# Minibinder design against a putative pterin-4-alpha-carbinolamine dehydratase

The binder covers a mostly helical surface of a putative pterin-4-alpha-carbinolamine dehydratase from Chlorobiales, where hydrophobic side chains lie beside charged ones. It is an 83-residue minibinder that meets this surface with its beta strands.

Target sequence: MKTPLLSDSEIQQQLASLNGWTINGTVLEKKFSFVYKQGEPSPFMRGLFLVERIASLAEAADHHPDITLTYPAVTVQLTTHDSGGLTEKDFALAKRIDLIG

Starting binder sequence: MKIIKYTFIAFDKPMSEEDFEKLKSFFEKLGFEVMVQGTLQAKTPTGIKPVKFAYLRKPNTNLGAHVVLDDGKLYLQIEIWEN

Folding the sequences together gives this model.
């Protein structure tokens, strides 16, 4: 059972409600960058903490992004593989990620 | 909803997986529940390395805890979320 693909106009409407996400083919993507600050956890650790929070949201939604943790960045990539593109699931999770990141 | 306060602790002695489990268990005894845990393969400037982690939340509170073991170093972040 497949979740329907969003139309181009639906995608643009959904993007307007997000912060800093871009479309790359069939992938909804955001990069979180961290700058070293004295007295704070390292950029790598702040990235890892973010990954953990995103993973918790993904488990609750039963929809899982590809997440790349590097120093000093986290890249989150969302698509609905079974549908072959972007669906409401991708945007719903991205919206929740914006609230925690 | 955002983190409004946190306390970050980097333990200054080499630590083991047993130490990681003890710290995680300490928070579980305080009523925290594991939200996600595992071993992450992190890409760094010096290569790919494994990092053991657990993220916990205390139900009906705005409290969270990250426990991380990275290359023998144990880290803890306790955080408070906005309502």
């Amino acid at each position: 059972m497949k979740t329907p693909l969003l139309s181009d106009s639906e995608i643009q409407q959904q993007l307007a409600s997000l912060n800093g996400w871009t479309i790359n083919g069939t992938v909804l993507e955001k990069k979180f960058s961290f700058v070293y600050k004295q007295g704070e956890p390292s950029p790598f650790m702040r990235g890892l903490f973010l990954v953990e929070r995103i993973a918790s949201l993904a488990e609750a939604a039963d929809h899982h992004p590809d997440i790349t943790l590097t120093y000093p960045a986290v890249t989150v990539q969302l698509t609905t593989h079974d549908s072959g593109g972007l669906t409401e699931k991708d945007f719903a999770l991205a919206k929740r990620i914006d609230l925690i990141g | 909803m955002k983190i409004i306060k946190y306390t970050f602790i980097a333990f200054d002695k080499p630590m083991s997986e047993e130490d990681f489990e003890k710290l995680k268990s300490f928070f579980e005894k305080l009523g925290f529940e594991v939200m996600v845990q595992g071993t992450l393969q992190a890409k760094t400037p010096t290569g790919i390395k494994p990092v053991k982690f657990a993220y916990l939340r205390k139900p009906n509170t705005n409290l969270g805890a990250h426990v991380v073991l990275d290359d023998g170093k144990l880290y803890l972040q306790i955080e408070i979320w906005e309502n």

All structures and outcomes here come from computation, with no experimental measurement.

At the start, binder residues Y6, F8, V68, Y75 and Q77 cover a nonpolar patch formed by target P41, M45, L48 and F49. Binder V36, F53, Y55, H66, E79 and W81 gather around the target's charged helical pair, E52 and R53.

## Round 1: T44R and Q77N

Together, T44R in a binder loop and Q77N on strand 5 give a predicted gain, and both are carried forward. T44 has no steady partner, whereas the longer arginine reaches target F44. Asparagine keeps the glutamine's contact with target F49, and binder I3 newly rests against target R53. The added contacts may explain the gain, but neither replacement can be credited alone.

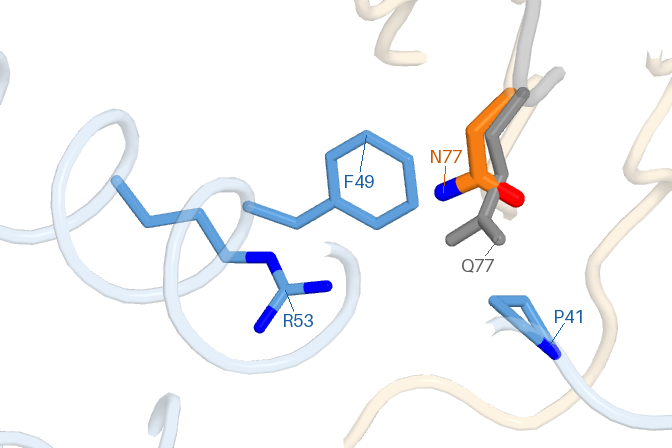
Q77N near target P41, F49 and R53, with the old side chain in gray, the new one in orange and target residues in blue. In every panel, a dashed line is a polar contact in that particular model; only those that persist from model to model count as bonds in the text.

## Round 2: E79Q

E79Q, on strand 5, is predicted to diminish binding greatly and is dropped. Binder E79 forms a salt bridge with target R53, and with glutamine there the binder cannot be placed reliably. Glutamine has nearly the same shape but is neutral, which suggests that the negative charge matters.

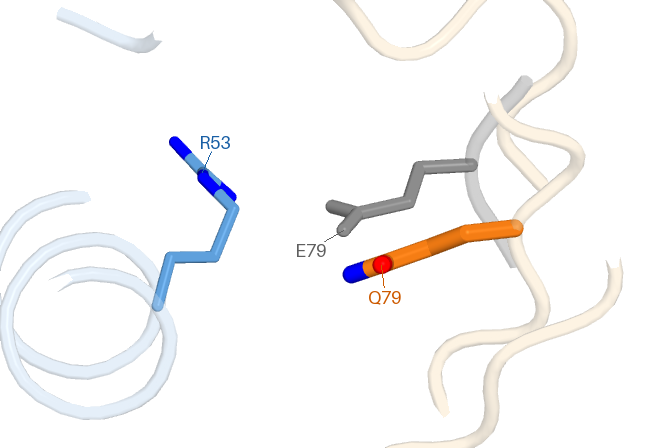
E79Q beside target R53.

## Round 3: F53Y and N77V

With F53Y on strand 3 and N77V on strand 5, the design ranks far lower, so neither is kept. Beforehand, binder F53 lies against target E52 and binder N77 against target F49; afterward, there is no trustworthy model of the complex. The added hydroxyl, the branched valine or both could be responsible.

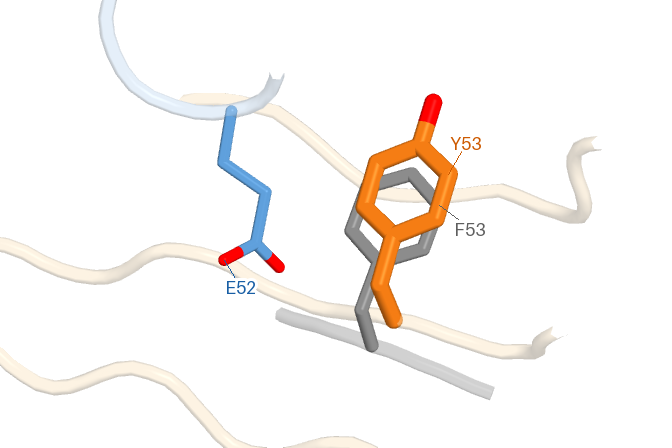
F53Y beside target E52.

## Round 4: Y6E

Y6E, on strand 1, is predicted to boost binding and joins the best design so far. The tyrosine rests on P41 in a target loop, while the glutamate instead forms a salt bridge with target R53. Binder H66 also gains contact with that arginine. A second acidic partner for R53, alongside binder E79, appears to be worth more than the ring's contact with proline.

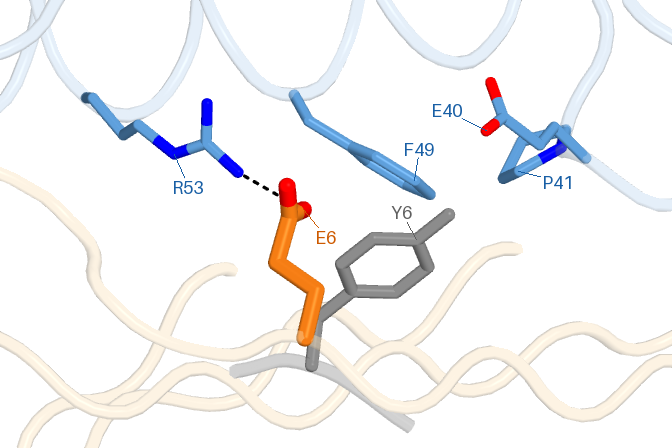
Y6E among target E40, P41, F49 and R53.

## Round 5: F8Y, H66L and E79Q

Combining F8Y, H66L and E79Q brings a large predicted loss, and all three are discarded. Binder F8, on strand 1, covers target P41 and F49. Binder H66, on strand 4, touches target F49, E52 and R53 and makes a hydrogen bond to E52 that leucine's side chain cannot supply. The variant has no dependable placement, but E79Q does that by itself, so little can be learned about its companions.

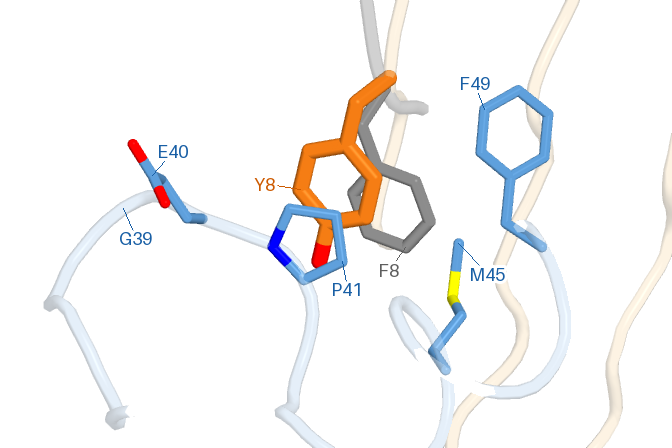
F8Y with target G39, E40, P41, M45 and F49.

## Round 6: H66F and N77I

After H66F and N77I, predicted binding is much weaker, and the round 4 design stays. Both original residues touch target F49 from their strands, while the new contacts are too uncertain to describe. Phenylalanine would leave target E52 without the histidine's hydrogen bond, a plausible cost. Isoleucine, like valine in round 3, branches near the backbone and may fit position 77 poorly, though neither is tested alone.

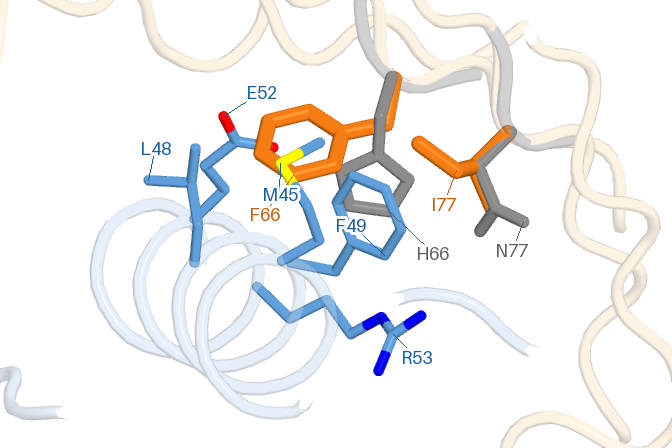
H66F and N77I with target M45, L48, F49, E52 and R53.

## Round 7: M35L

M35L, on strand 2, leaves the ranking about the same and is not adopted. Methionine only grazes target S56, and leucine sits more firmly against it. Closer contact between a nonpolar side chain and this small polar residue seems to add little.

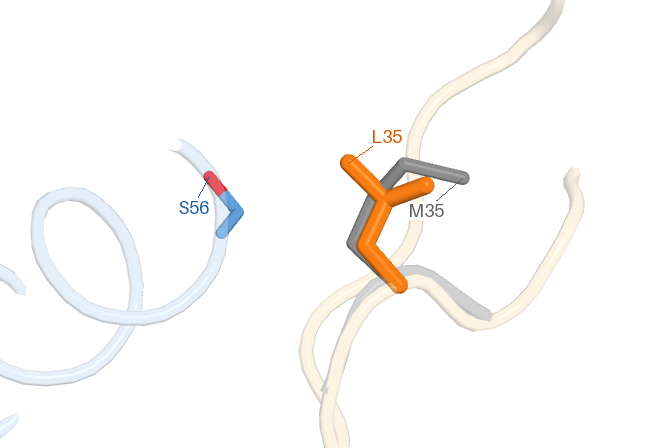
M35L beside target S56.

## Round 8: I3E

The strand 1 replacement I3E is predicted to be harmless but no help, so I3 stays. The isoleucine leans on target R53, whereas the glutamate just brushes target L99. Binder H66 also loses contact with R53, but binder I4 picks up target R53 and I100, and binder M35 settles against target S56. These shifts may offset one another.

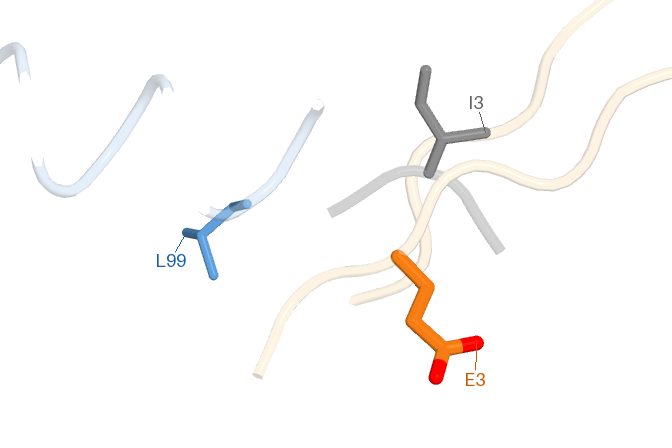
I3E beside target L99.

## Round 9: E79Q

E79Q, now made with E6 present, ranks far below the best design so far and is set aside. The salt bridge from binder position 79 to target R53 is removed, and again no convincing arrangement of the two proteins emerges. Binder E6 apparently cannot stand in for E79, although it pairs with the same arginine.

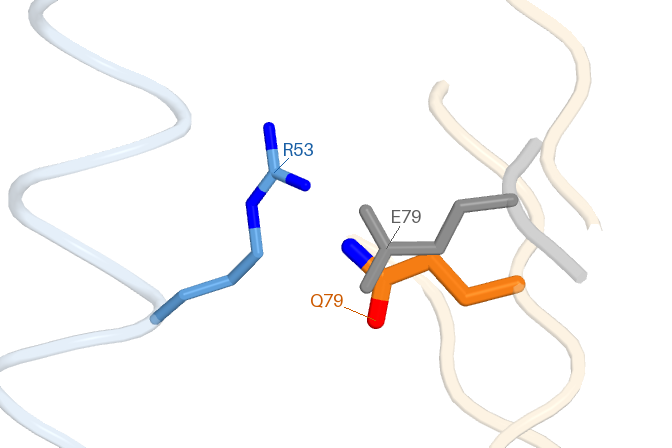
E79Q with target R53.

## Round 10: R44G and N77M

Predicted binding is essentially unchanged by R44G with N77M, and the pair is not carried forward. Glycine gives up the loop's contact with target F44, methionine takes over the contact with target F49, and binder H66 slips off target R53. Either the loop contact is worth little or the methionine compensates for its loss.

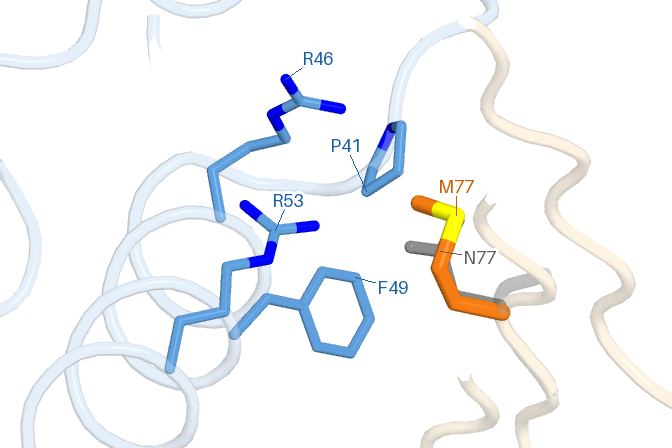
N77M among target P41, R46, F49 and R53.

## Round 11: E79G

E79G is predicted to be harmful, and the glutamate stays. Its salt bridge to target R53 disappears, and binder W81 loses contact with target I100. Two new hydrogen bonds may soften the damage: one joins the backbones of binder K2 and target L99, and the other links binder H66 to target R53. The contacts do not settle why glycine costs less than glutamine.

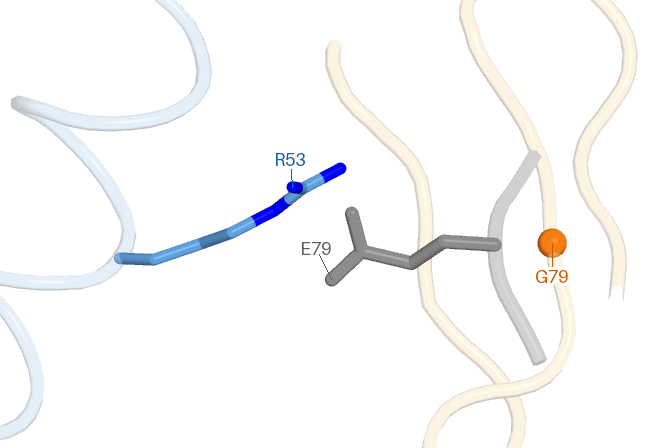
E79G beside target R53.

## Round 12: F53V and Y55E

F53V and Y55E, both on strand 3, produce a large predicted loss and are rejected. Both original rings lie against target E52, and Y55 also spans target R53 and S56. The variant's position on the target is unresolved. Removing two broad side chains while putting a negative charge near E52 could combine poorer packing with repulsion.

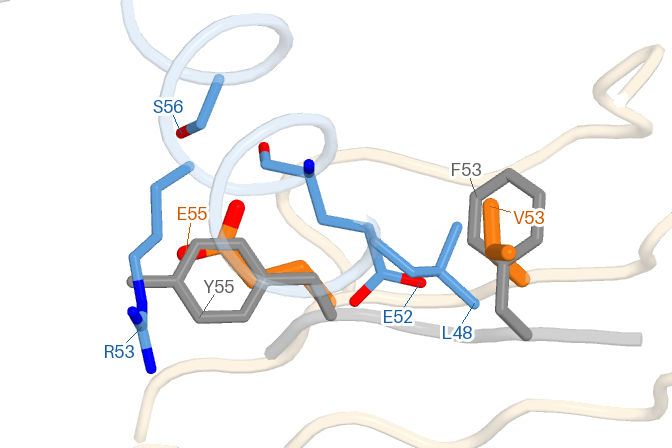
Y55E and F53V with target L48, E52, R53 and S56.

## Round 13: M35Q, V36I and F53V

The design carrying M35Q, V36I and F53V ranks lower and is not kept. On strand 2, glutamine skims target S56 as methionine does, while I36 keeps the valine's contact with target A55 but loses E52. Binder V53 still touches target E52 and adds L48, and binder H66 loses target R53. No single cause is isolated, but the complex still forms in the model with F53V, hinting that Y55E contributes to the larger loss in round 12.

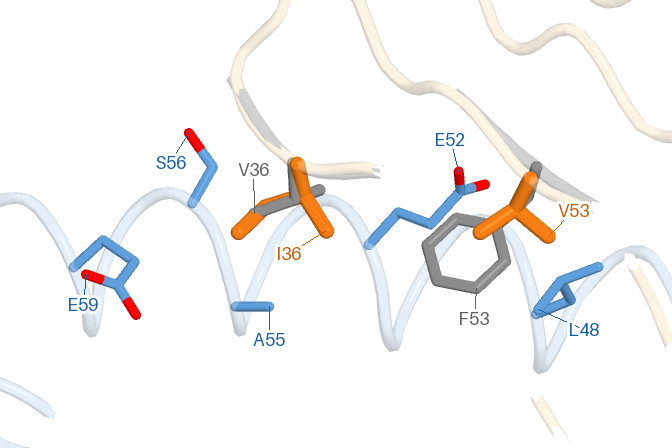
V36I and F53V with target L48, E52, A55, S56 and E59.

## Round 14: I3M, V36E and L40A

I3M, V36E and L40A together are predicted to diminish binding sharply, leaving the round 4 design in place. In that design, binder I3 meets target R53, V36 meets target E52 and A55, and L40 lightly touches target L48 and L69. No reliable contacts can be assigned to the variant. A glutamate beside target E52 again suggests repulsion, although the other replacements may share the blame.

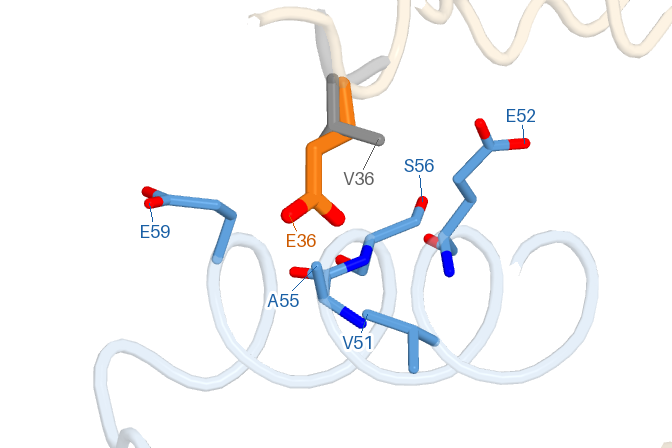
V36E among target V51, E52, A55, S56 and E59.

## Round 15: L40G

With L40G on strand 2, predicted binding is weaker, so the leucine remains. Its glancing contacts with target L48 and L69 vanish, while binder F53 gains contact with L48. Such light contacts hardly explain the loss by themselves; flexible glycine may also loosen the strand.

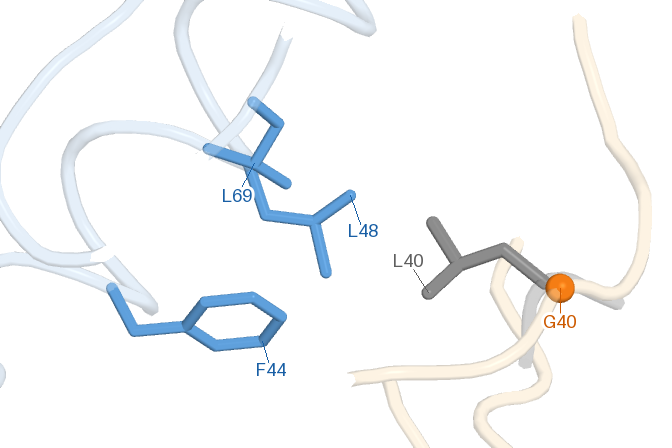
L40G with target F44, L48 and L69.

## Round 16: I4V, I80E and W81G

I4V on strand 1, with I80E and W81G on strand 5, is predicted to be helpful, and all three are kept. Binder positions 4 and 80 have no steady target contact before or after. Glycine gives up the tryptophan's packing against target R53 and I100, while binder I3 gains a backbone-to-backbone hydrogen bond with I100. Removing the bulky ring may let the backbones approach, but the gain belongs to the three replacements as a set.

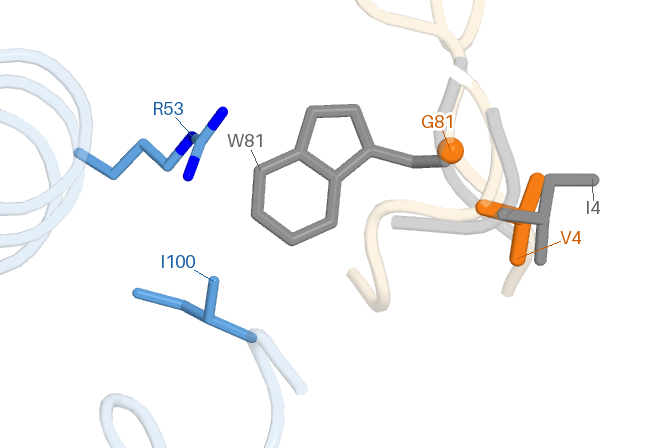
W81G and I4V with target R53 and I100.

## What the target wants from a binder

The best design overall comes from round 16. It carries I4V, Y6E, T44R, Q77N, I80E and W81G, ranks far higher than the start, and has a confidently predicted interface.

Final binder sequence: MKIVKETFIAFDKPMSEEDFEKLKSFFEKLGFEVMVQGTLQAKRPTGIKPVKFAYLRKPNTNLGAHVVLDDGKLYLNIEEGEN

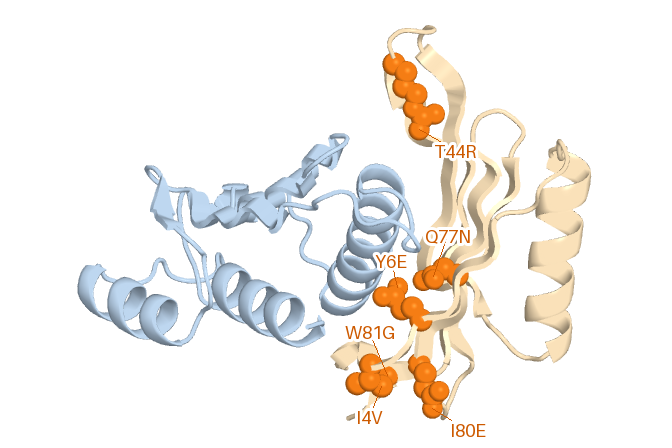
The whole final complex, with the target in pale blue, the binder in pale orange and side chains that differ from the start as orange spheres.

The predictions favor acidic side chains at binder positions 6 and 79, both paired with target R53, and single replacements support each. Around target E52 they favor retaining binder V36, F53, Y55 and the hydrogen-bonding H66, although these are only varied in combinations.

The target's nonpolar patch stays covered by binder F8, V68 and Y75, with R44 and V51 against target F44. Binder position 77 accommodates asparagine, glutamine or methionine beside target F49. Near target I100, the preferred design has glycine at binder position 81 and a backbone hydrogen bond from I3.

The predictions argue against removing the charge of binder E79 or replacing L40 with glycine. More tentatively, they disfavor acids at binder positions 36 and 55, nonpolar replacements for H66, and valine or isoleucine at position 77.